# Nanobody substitutions against a DUF218 domain-containing protein

The target is a DUF218 domain-containing protein from the Parcubacteria group: MTLAERIARIYAGKWSTASEKFPLPYHTLEGHNVSVMLDVIMKVTHGATRNRLANGSVATMKCVANLQESYPNAKLFFSTYSRNPEGANEKNWVEKMLPSATHVGSIPTTSAEAKALRAFYDEIDWYPWTMLIVTDEFNSRRTRDIYRLYFPETNIFILAIPIAKTHDPESPILNFRNMNRAILWETLIPLIPFWVLTHSGDLGKRILEWLSYRVAQASAS

The starting nanobody binder, numbered sequentially along its chain, is: QVQLQESGGGLVQAGGSLRLSCKASGIISLIARTTWYRQAPGKERELVALIRKSGSSRTVDSVKGRFTISRDNVQNTVYLEMNNLKPEDTAVYYCNAVVKGWSDDYWGQGTQVTVSS

Computed backbone of the complex, before any changes:
């Protein structure tokens, strides 16, 4: 493990959602002890390359497949990355491996993802009581805070896959190509402005959505 | 902005009953959901039951039929009625509230429930 990877795990550990960890011990998900009913399992995209799922997308997909064995009645949802390279077929590749999963949108950011999933619930007029978000250690705190903003009536759990499983030099997502960039991003996110946005009700949501749109537009070039 | 106070814990014989209370104060109109968790010694905190502002509620399967969550909007209190208690229900019980537009949780101090055999 490189120095950068050790630093990343330290910073991810500080912002990891240990208090929002899935309440069952991870190994009991394999063992038959199910003390929580899950209505939804949401697989967060980690993108795709031209010819394969990115490593984070494979790891989250495998994690969700195992969870489905323990929670067969949970509805499965997934997102795809809107900025995959030309030739990528992330949606069909995920559907082939998870045929029961429902695609909720092609999205550029976590806030766009949460908004897309909320819009889907609104369209079908059905809302979960409990939702497990399968993501990665670097994004676990941000994902939890954003999802809490969009789903205040739903109990949100986070299951974060290890940083080592998300690294992919061909990733369409810059934070997963370079561990030092992921550390820089997660340590330099302005704590006060981000905290303000996730604690300002509908105004904070609109500003996050506007920023997500601006980031997507800028990186389209 | 929201304060939560649990009460009603104690020592009870197996098969007995307790009612836990979670009284909310502060800006309670923004509470979207109140949740009971419990934590047994050496174990992770686990979900027990939850109730929305609307009064809709749900309990986990392990306590279904034995525990009931309810709310009193006049007293601004959420209750956890626990019947047919078993030694494995021994834990510190915490109430938790989520406020619309606020990503952090509010937690009570916890109340101990001990079920003797």
């Amino acid at each position: 493990m490189t120095l950068a990877e050790r630093i990343a795990r330290i910073y991810a550990g500080k912002w990891s959602t240990a208090s929002e960890k899935f309440p069952l011990p991870y190994h009991t998900l394999e063992g038959h002890n199910v003390s929580v009913m899950l209505d939804v399992i949401m697989k967060v995209t980690h993108g795709a390359t031209r010819n394969r799922l990115a490593n984070g997308s494979v790891a989250t997909m495998k994690c969700v497949a195992n969870l489905q064995e323990s929670y067969p009645n949970a509805k499965l949802f997934f997102s795809t990355y809107s900025r995959n390279p030309e030739g990528a077929n992330e949606k069909n590749w995920v559907e082939k491996m998870l045929p029961s999963a429902t695609h909720v949108g092609s999205i550029p950011t976590t806030s766009a993802e949460a908004k897309a999933l909320r819009a889907f619930y609104d369209e079908i007029d059905w809302y979960p009581w409990t939702m497990l978000i399968v993501t990665d250690e670097f994004n676990s705190r941000r994902t939890r805070d954003i999802y809490r903003l969009y789903f205040p009536e739903t109990n949100i759990f986070i299951l974060a896959i290890p940083i080592a499983k998300t690294h992919d030099p061909e990733s369409p997502i810059l934070n997963f190509r370079n561990m030092n960039r992921a550390i820089l991003w997660e340590t330099l996110i302005p704590l006060i402005p981000f905290w303000v946005l996730t604690h300002s009700g509908d105004l904070g949501k609109r500003i996050l959505e506007w920023l997500s749109y601006r980031v997507a537009q800028a990186s389209a070039s | 902005q929201v304060q939560l106070q649990e009460s009603g814990g104690g020592l009870v014989q197996a098969g007995g009953s307790l009612r836990l209370s979670c009284k909310a104060s502060g800006i309670i109109s923004l509470i979207a959901r109140t949740t009971w968790y419990r934590q047994a010694p050496g174990k992770e905190r686990e979900l027990v039951a939850l109730i929305r502002k609307s009064g809709s509620s749900r309990t986990v399967d392990s306590v279904k039929g034995r525990f009931t969550i309810s709310r009193d909007n006049v007293q601004n209190t959420v209750y956890l009625e626990m019947n047919n208690l078993k030694p494995e229900d021994t834990a510190v019980y915490y109430c938790n509230a989520v406020v619309k537009g606020w990503s952090d949780d509010y937690w009570g101090q916890g109340t101990q429930v001990t079920v003797s055999s």

Every verdict on binding comes from scoring the interface of a predicted structure, so structures and outcomes alike are computed, not measured.

## K53S + G101Y

How does K53S + G101Y, in CDR2 and CDR3, compare with the starting design, our first reference?

It ranks far lower, with no reliable docked pose. In the reference, binder K53 has no steady contact, while G101 hydrogen-bonds backbone to backbone with target S200 and G201. Tyrosine might disturb that close approach, but the two substitutions cannot be separated.

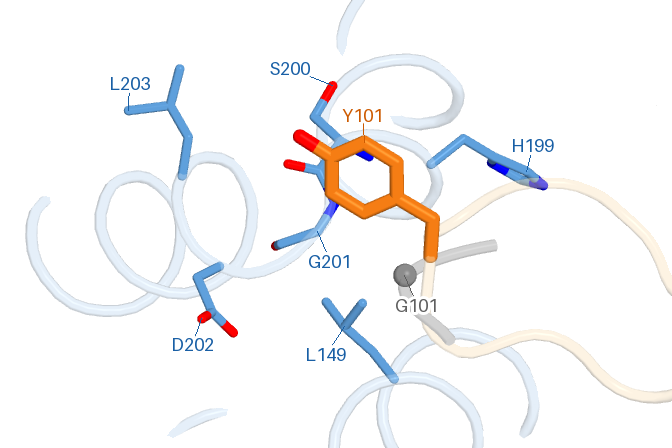
G101Y on the earlier pose, with the old side chain gray, the new one orange and target residues, including H199, S200 and G201, blue. Here and below, any dashes link polar atoms that lie close in one sampled model; a bond that most other predictions lack is treated as absent in the text.

## G101N + S103R

What does G101N + S103R do in CDR3?

It is expected to reduce affinity greatly, and no dependable pose emerges. Besides G101, it replaces binder S103, which hydrogen-bonds with target R144, D145, R148 and T198, largely through backbone atoms. A long cationic side chain may fit poorly beside those arginines, though G101N could also contribute.

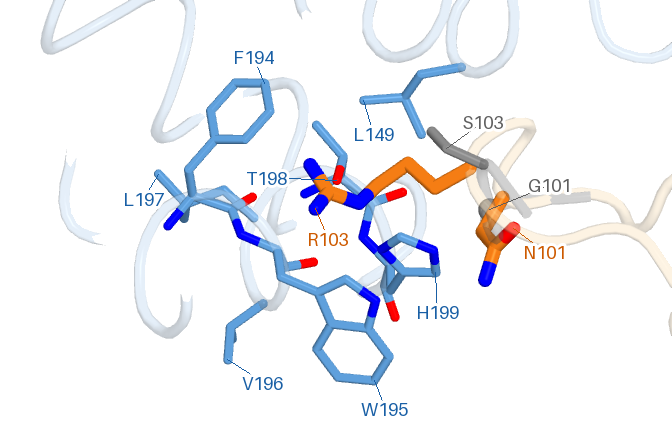
S103R and G101N on the earlier pose, near target L149, W195, T198 and H199.

## V98G

What happens when V98G removes a CDR3 side chain?

The mutant comes out ahead in the prediction and becomes the reference. Valine packs against target R148 and P152, whereas glycine has no steady contact. Binder T35 gains a hydrogen bond to target N155, while G101 loses its backbone bonds and W102 leaves target W195. Perhaps the smaller, more flexible residue lets the binder settle differently, since the benefit is not evident at position 98 itself.

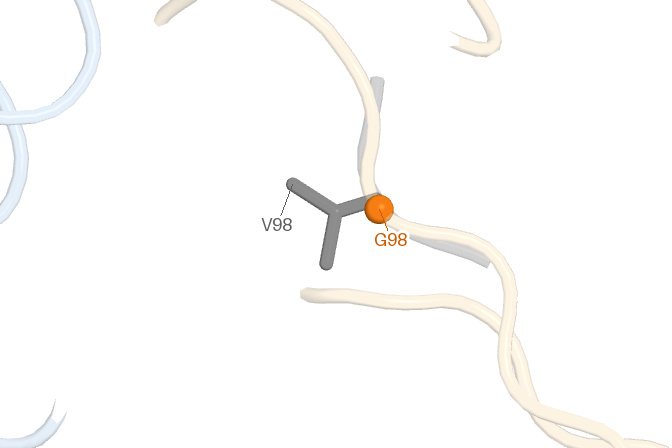
V98G with the old binder laid onto the new pose and no target residue close enough to draw.

## R52Y

How does R52Y in CDR2 fare?

It is far inferior by the score and cannot be placed with confidence. Binder R52 hydrogen-bonds to the backbone of target P128 and E153 and packs against W129 and E153. Tyrosine offers a packing surface but probably cannot replace a guanidinium group that donates hydrogen bonds in several directions.

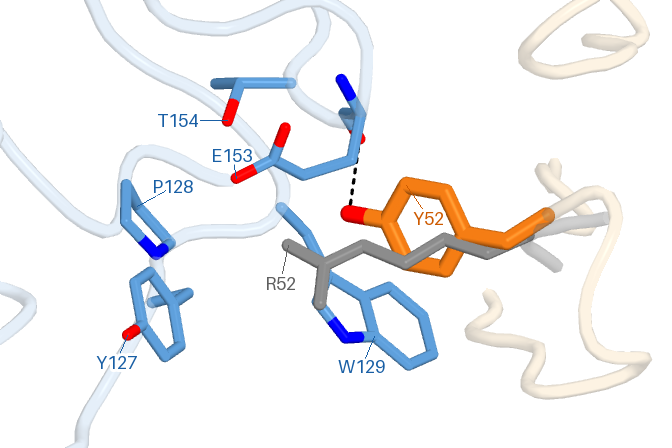
R52Y beside target P128, W129 and E153.

## R33N

Where does R33N in CDR1 rank?

It ranks lower than the reference. Binder R33 hydrogen-bonds to the backbone of target P152 and T154 and packs on T154 and N155; asparagine only bonds to N155. The mutant removes a like-charge pairing with target R148, and binder R52 gains a salt bridge to target E153, but arginine's reach to the backbone seems to be worth more.

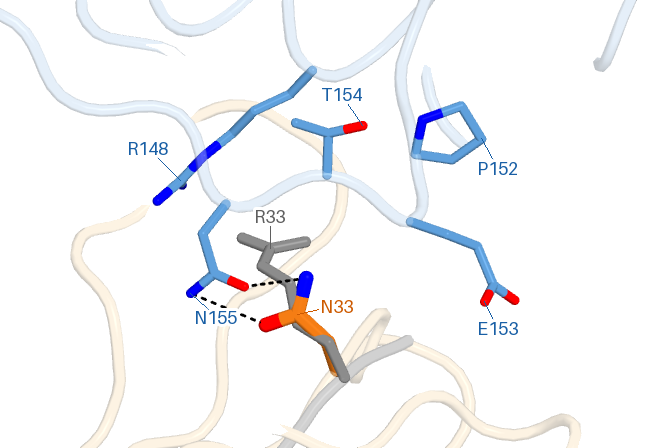
R33N among target R148, P152, T154 and N155.

## G101R

What is the effect of G101R in CDR3?

Predicted affinity is lower. Glycine here only grazes target D145, R148 and T198. Arginine adds a hydrogen bond and packing with target H199, while binder R33 loses its packing on target T154. The gain in one loop may come at the expense of the fit elsewhere.

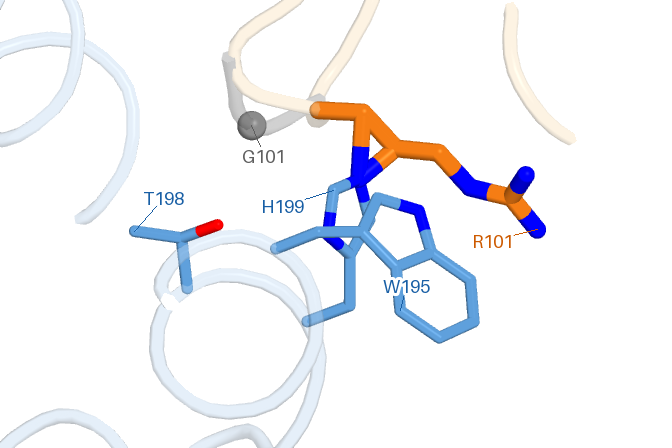
G101R near target W195, T198 and H199.

## R58N

How does the prediction respond to R58N in CDR2?

The mutant comes out far behind. Binder R58 forms a salt bridge with target D39 and packs on M37 and W129. Short, neutral asparagine retains only W129. A new salt bridge between binder D104 and target R141 does not compensate, suggesting that this site needs arginine's length, its charge or both.

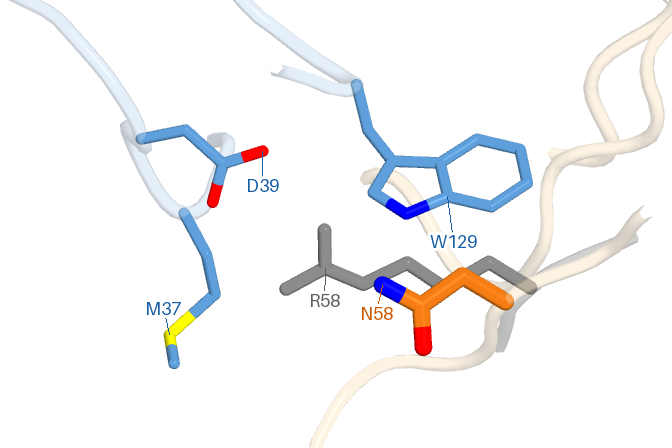
R58N with target M37, D39 and W129.

## L30F + G101L

What follows from L30F + G101L, in CDR1 and CDR3?

The pair is inferior by the score. Neither residue at binder position 30 steadily touches the target, and L101 merely brushes target D145, R148 and L208. Binder D104 gains a salt bridge to target R141. The added hydrophobic bulk finds little to pack against, but the contacts do not explain the decline.

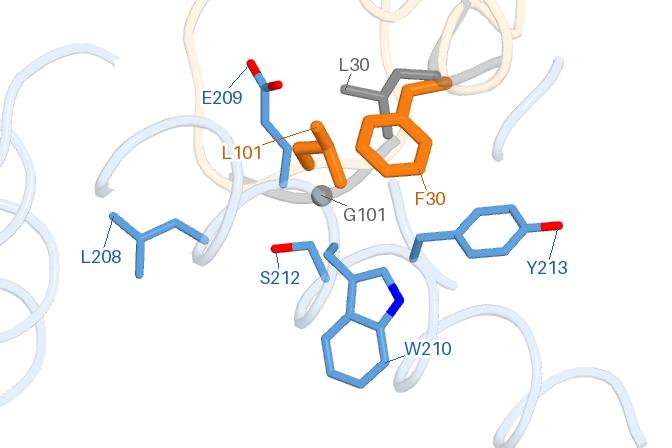
G101L and L30F with target L208, E209 and W210, the old binder laid onto the new pose.

## L50F

How does L50F in CDR2 affect predicted affinity?

It is expected to reduce affinity sharply. Leucine packs on target M37, W129 and N155; phenylalanine keeps only W129, and the pose shifts. Binder R33 and E46 gain hydrogen bonds to target N155 and S35, respectively, without rescuing the mutant. The rigid ring probably fits this space less well than a branched aliphatic chain.

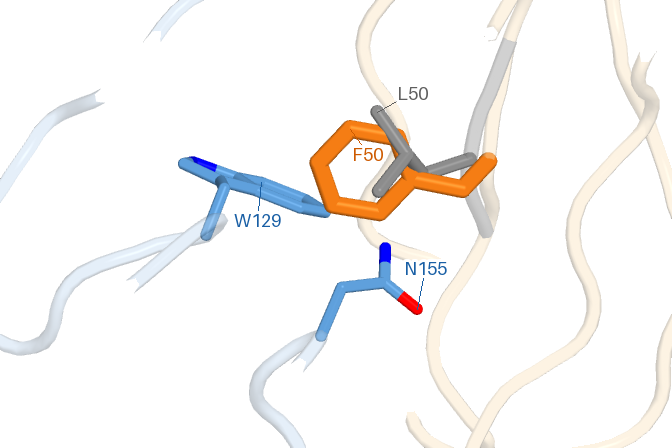
L50F with target W129 and N155, the old binder laid onto the new pose.

## I51L + R52S

Where does I51L + R52S in CDR2 stand?

It ranks far lower. Binder position 51 loses only a glancing contact with target W129. S52 still packs on W129 but gives up arginine's hydrogen bonds to the target P128 and E153 backbone and its packing on E153. Together with R52Y, this points toward position 52, although I51L is never tested alone.

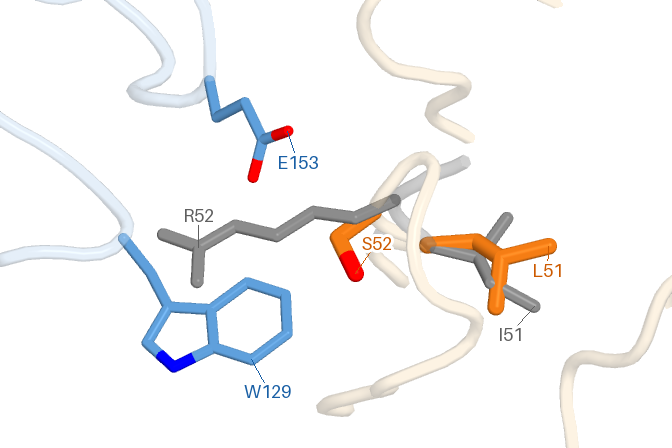
R52S and I51L with target W129 and E153, the old binder laid onto the new pose.

## G101D + D105F

What does G101D + D105F in CDR3 bring?

Predicted affinity is much lower, and the model finds no trustworthy pose. Phenylalanine cannot form the salt bridge that binder D105 makes with target R148, and G101D puts a negative charge where glycine lies near target D145. Either could be responsible.

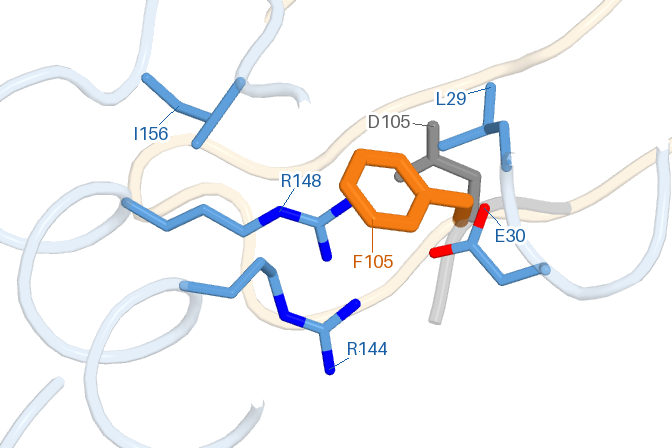
D105F on the earlier pose, near target E30, R144, R148 and I156.

## T35L

How does T35L in CDR1 compare with the reference?

It falls far behind in the prediction. Threonine hydrogen-bonds to target N155, while leucine can only pack against it. Even though binder R33 picks up a bond to N155, that amide apparently prefers a small polar neighbor at position 35.

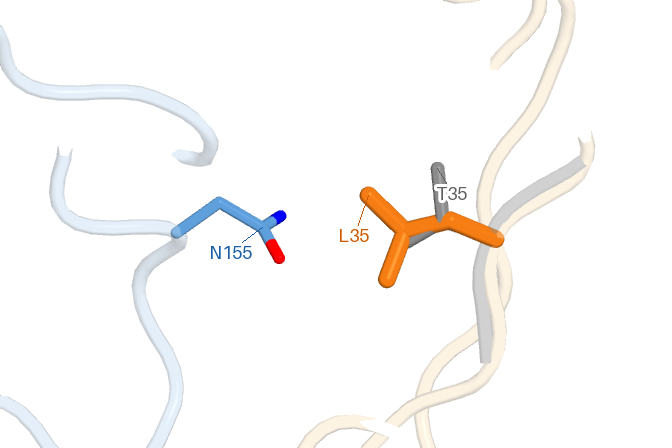
T35L beside target N155, the old binder laid onto the new pose.

## S56W + V99Y

What comes of S56W + V99Y, in CDR2 and CDR3?

The mutant is markedly inferior by the score. Binder W56 packs on target W129 as serine does, and Y99 skims target R148 as valine does. The rings gain no new partners, and binder R33 loses its packing on target T154. These modest differences do not account for so large a drop.

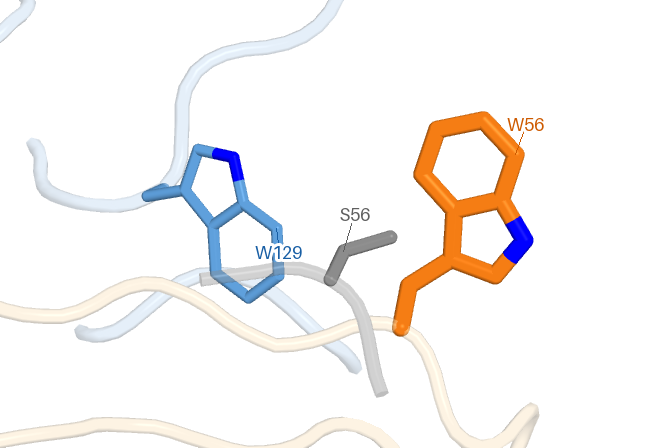
S56W next to target W129.

## A32L

What effect does A32L have in CDR1?

Predicted affinity is about the same, and the reference keeps alanine. Leucine turns a slight touch on target P152 into real packing. The position seems to have room for a larger side chain without rewarding it.

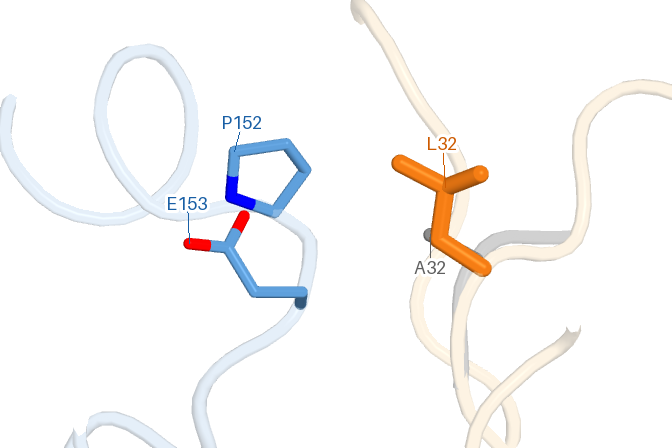
A32L near target P152 and E153, the old binder laid onto the new pose.

## S56K + D105E

How does S56K + D105E, in CDR2 and CDR3, fare?

It is expected to enhance affinity, and both substitutions join V98G in the reference. Binder K56 still packs on target W129. E105 keeps the salt bridge to target R148 and adds packing against it, despite approaching the like-charged target E20. Elsewhere, binder A32 packs on target E153, G101 regains its backbone bond to target G201, and D104 hydrogen-bonds to target H199. Glutamate's extra methylene may help CDR3 settle, but neither substitution can be credited alone.

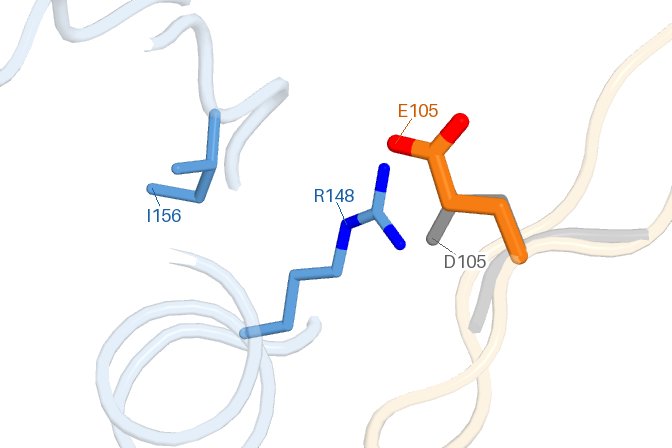
D105E with target R148 and I156, the old binder laid onto the new pose.

## K56Y + G98F

What happens with K56Y + G98F, in CDR2 and CDR3?

The mutant ranks far lower and has no credible pose. In the reference, binder K56 rests on target W129 and G98 lightly touches target P152. Crowding at 98 would agree with the V98G result, but both mutants with a ring at 56 also fare badly, so the cause remains open.

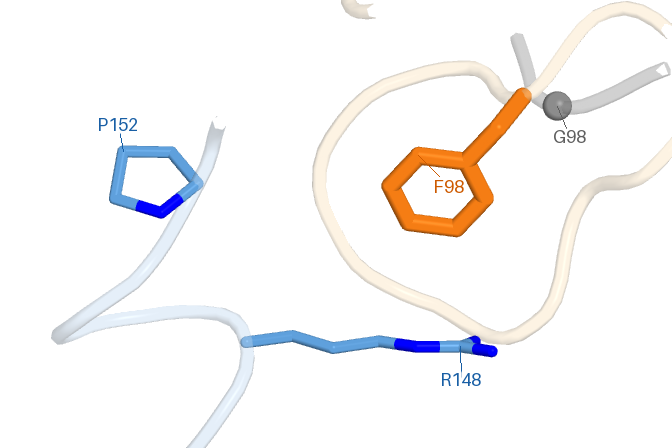
G98F near target R148 and P152.

## S57A + G101F

Where does S57A + G101F, in CDR2 and CDR3, rank?

It comes out about level in the prediction, leaving the reference unchanged. Binder position 57 grazes target W129 either way. F101 packs on target G201 in place of glycine's backbone hydrogen bond, perhaps an even trade. Position 101 can therefore hold a large residue, at least in this background.

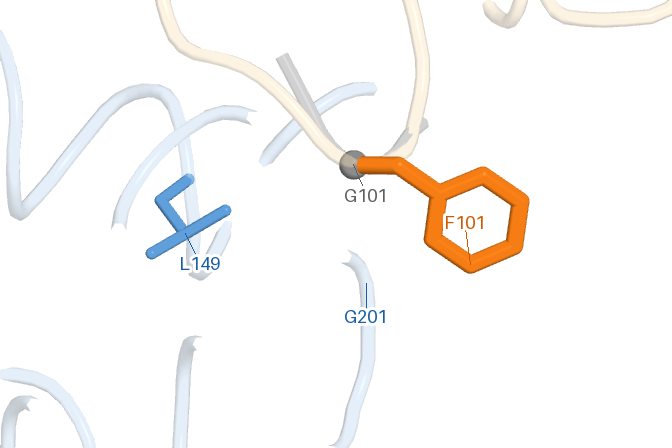
G101F beside target L149 and G201.

## R33T + R52P

What is the result of R33T + R52P, in CDR1 and CDR2?

Predicted affinity is far lower, with no reliable pose. In the reference, binder R33 bonds to the backbone of target T154, and R52 to that of P128 and E153. Threonine is much shorter, and proline has no hydrogen-bond donor. Earlier single substitutions suggest that both arginines matter, though their shares here are unknown.

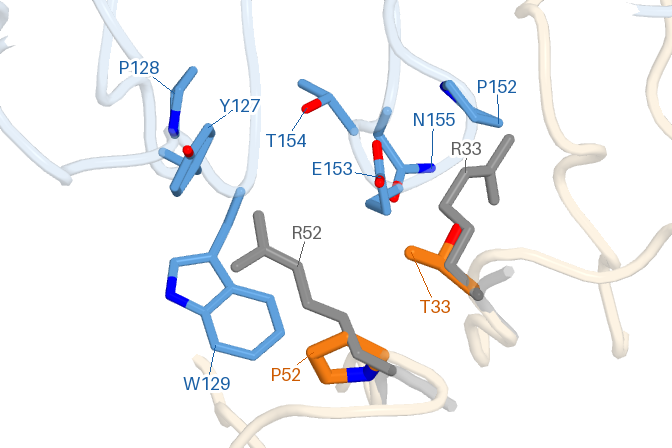
R33T and R52P on the earlier pose, with target P128, W129 and P152 to N155.

## What this target favors

The best design carries S56K + V98G + D105E. It has a confidently predicted interface and ranks far higher than the start: QVQLQESGGGLVQAGGSLRLSCKASGIISLIARTTWYRQAPGKERELVALIRKSGKSRTVDSVKGRFTISRDNVQNTVYLEMNNLKPEDTAVYYCNAGVKGWSDEYWGQGTQVTVSS

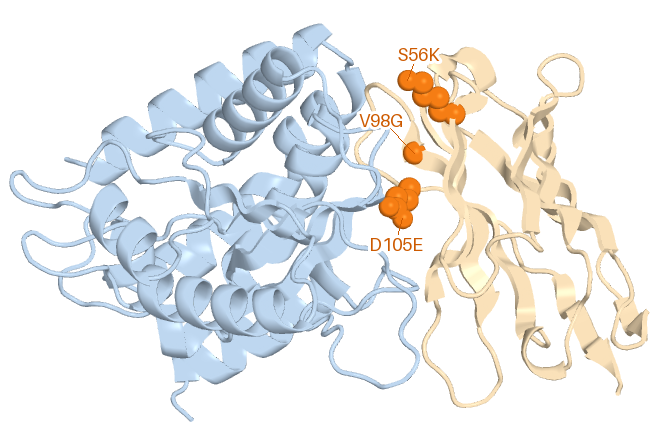
The final complex, with the target pale blue, the binder pale orange and side chains that differ from the start as orange spheres.

The predictions favor arginines at binder positions 33 and 52, where they reach the target backbone at T154, P128 and E153, and at 58, opposite target D39 and M37. They prefer leucine to phenylalanine at 50, against target W129, and a small hydrogen-bonding threonine at 35, facing target N155. Binder Y37, E46 and L47 add framework contacts but are untested.

In CDR3, the predictions favor glycine at 98 and an acidic residue at 105 for target R148, with glutamate supported only in combination with K56. Binder W102, S103 and D104 lie against the target's helical residues, including D145, T198 and H199, and are best left in place on present evidence. Nothing tried at 101 outranks glycine, although phenylalanine is tolerated alongside S57A.

The changes to avoid, by these predictions, are replacing those arginines, trading the hydroxyl at 35 for hydrophobic bulk, and placing a ring at 50. Rings at 56, 98, 99 and 105 also warrant caution, though they appear only in double mutants.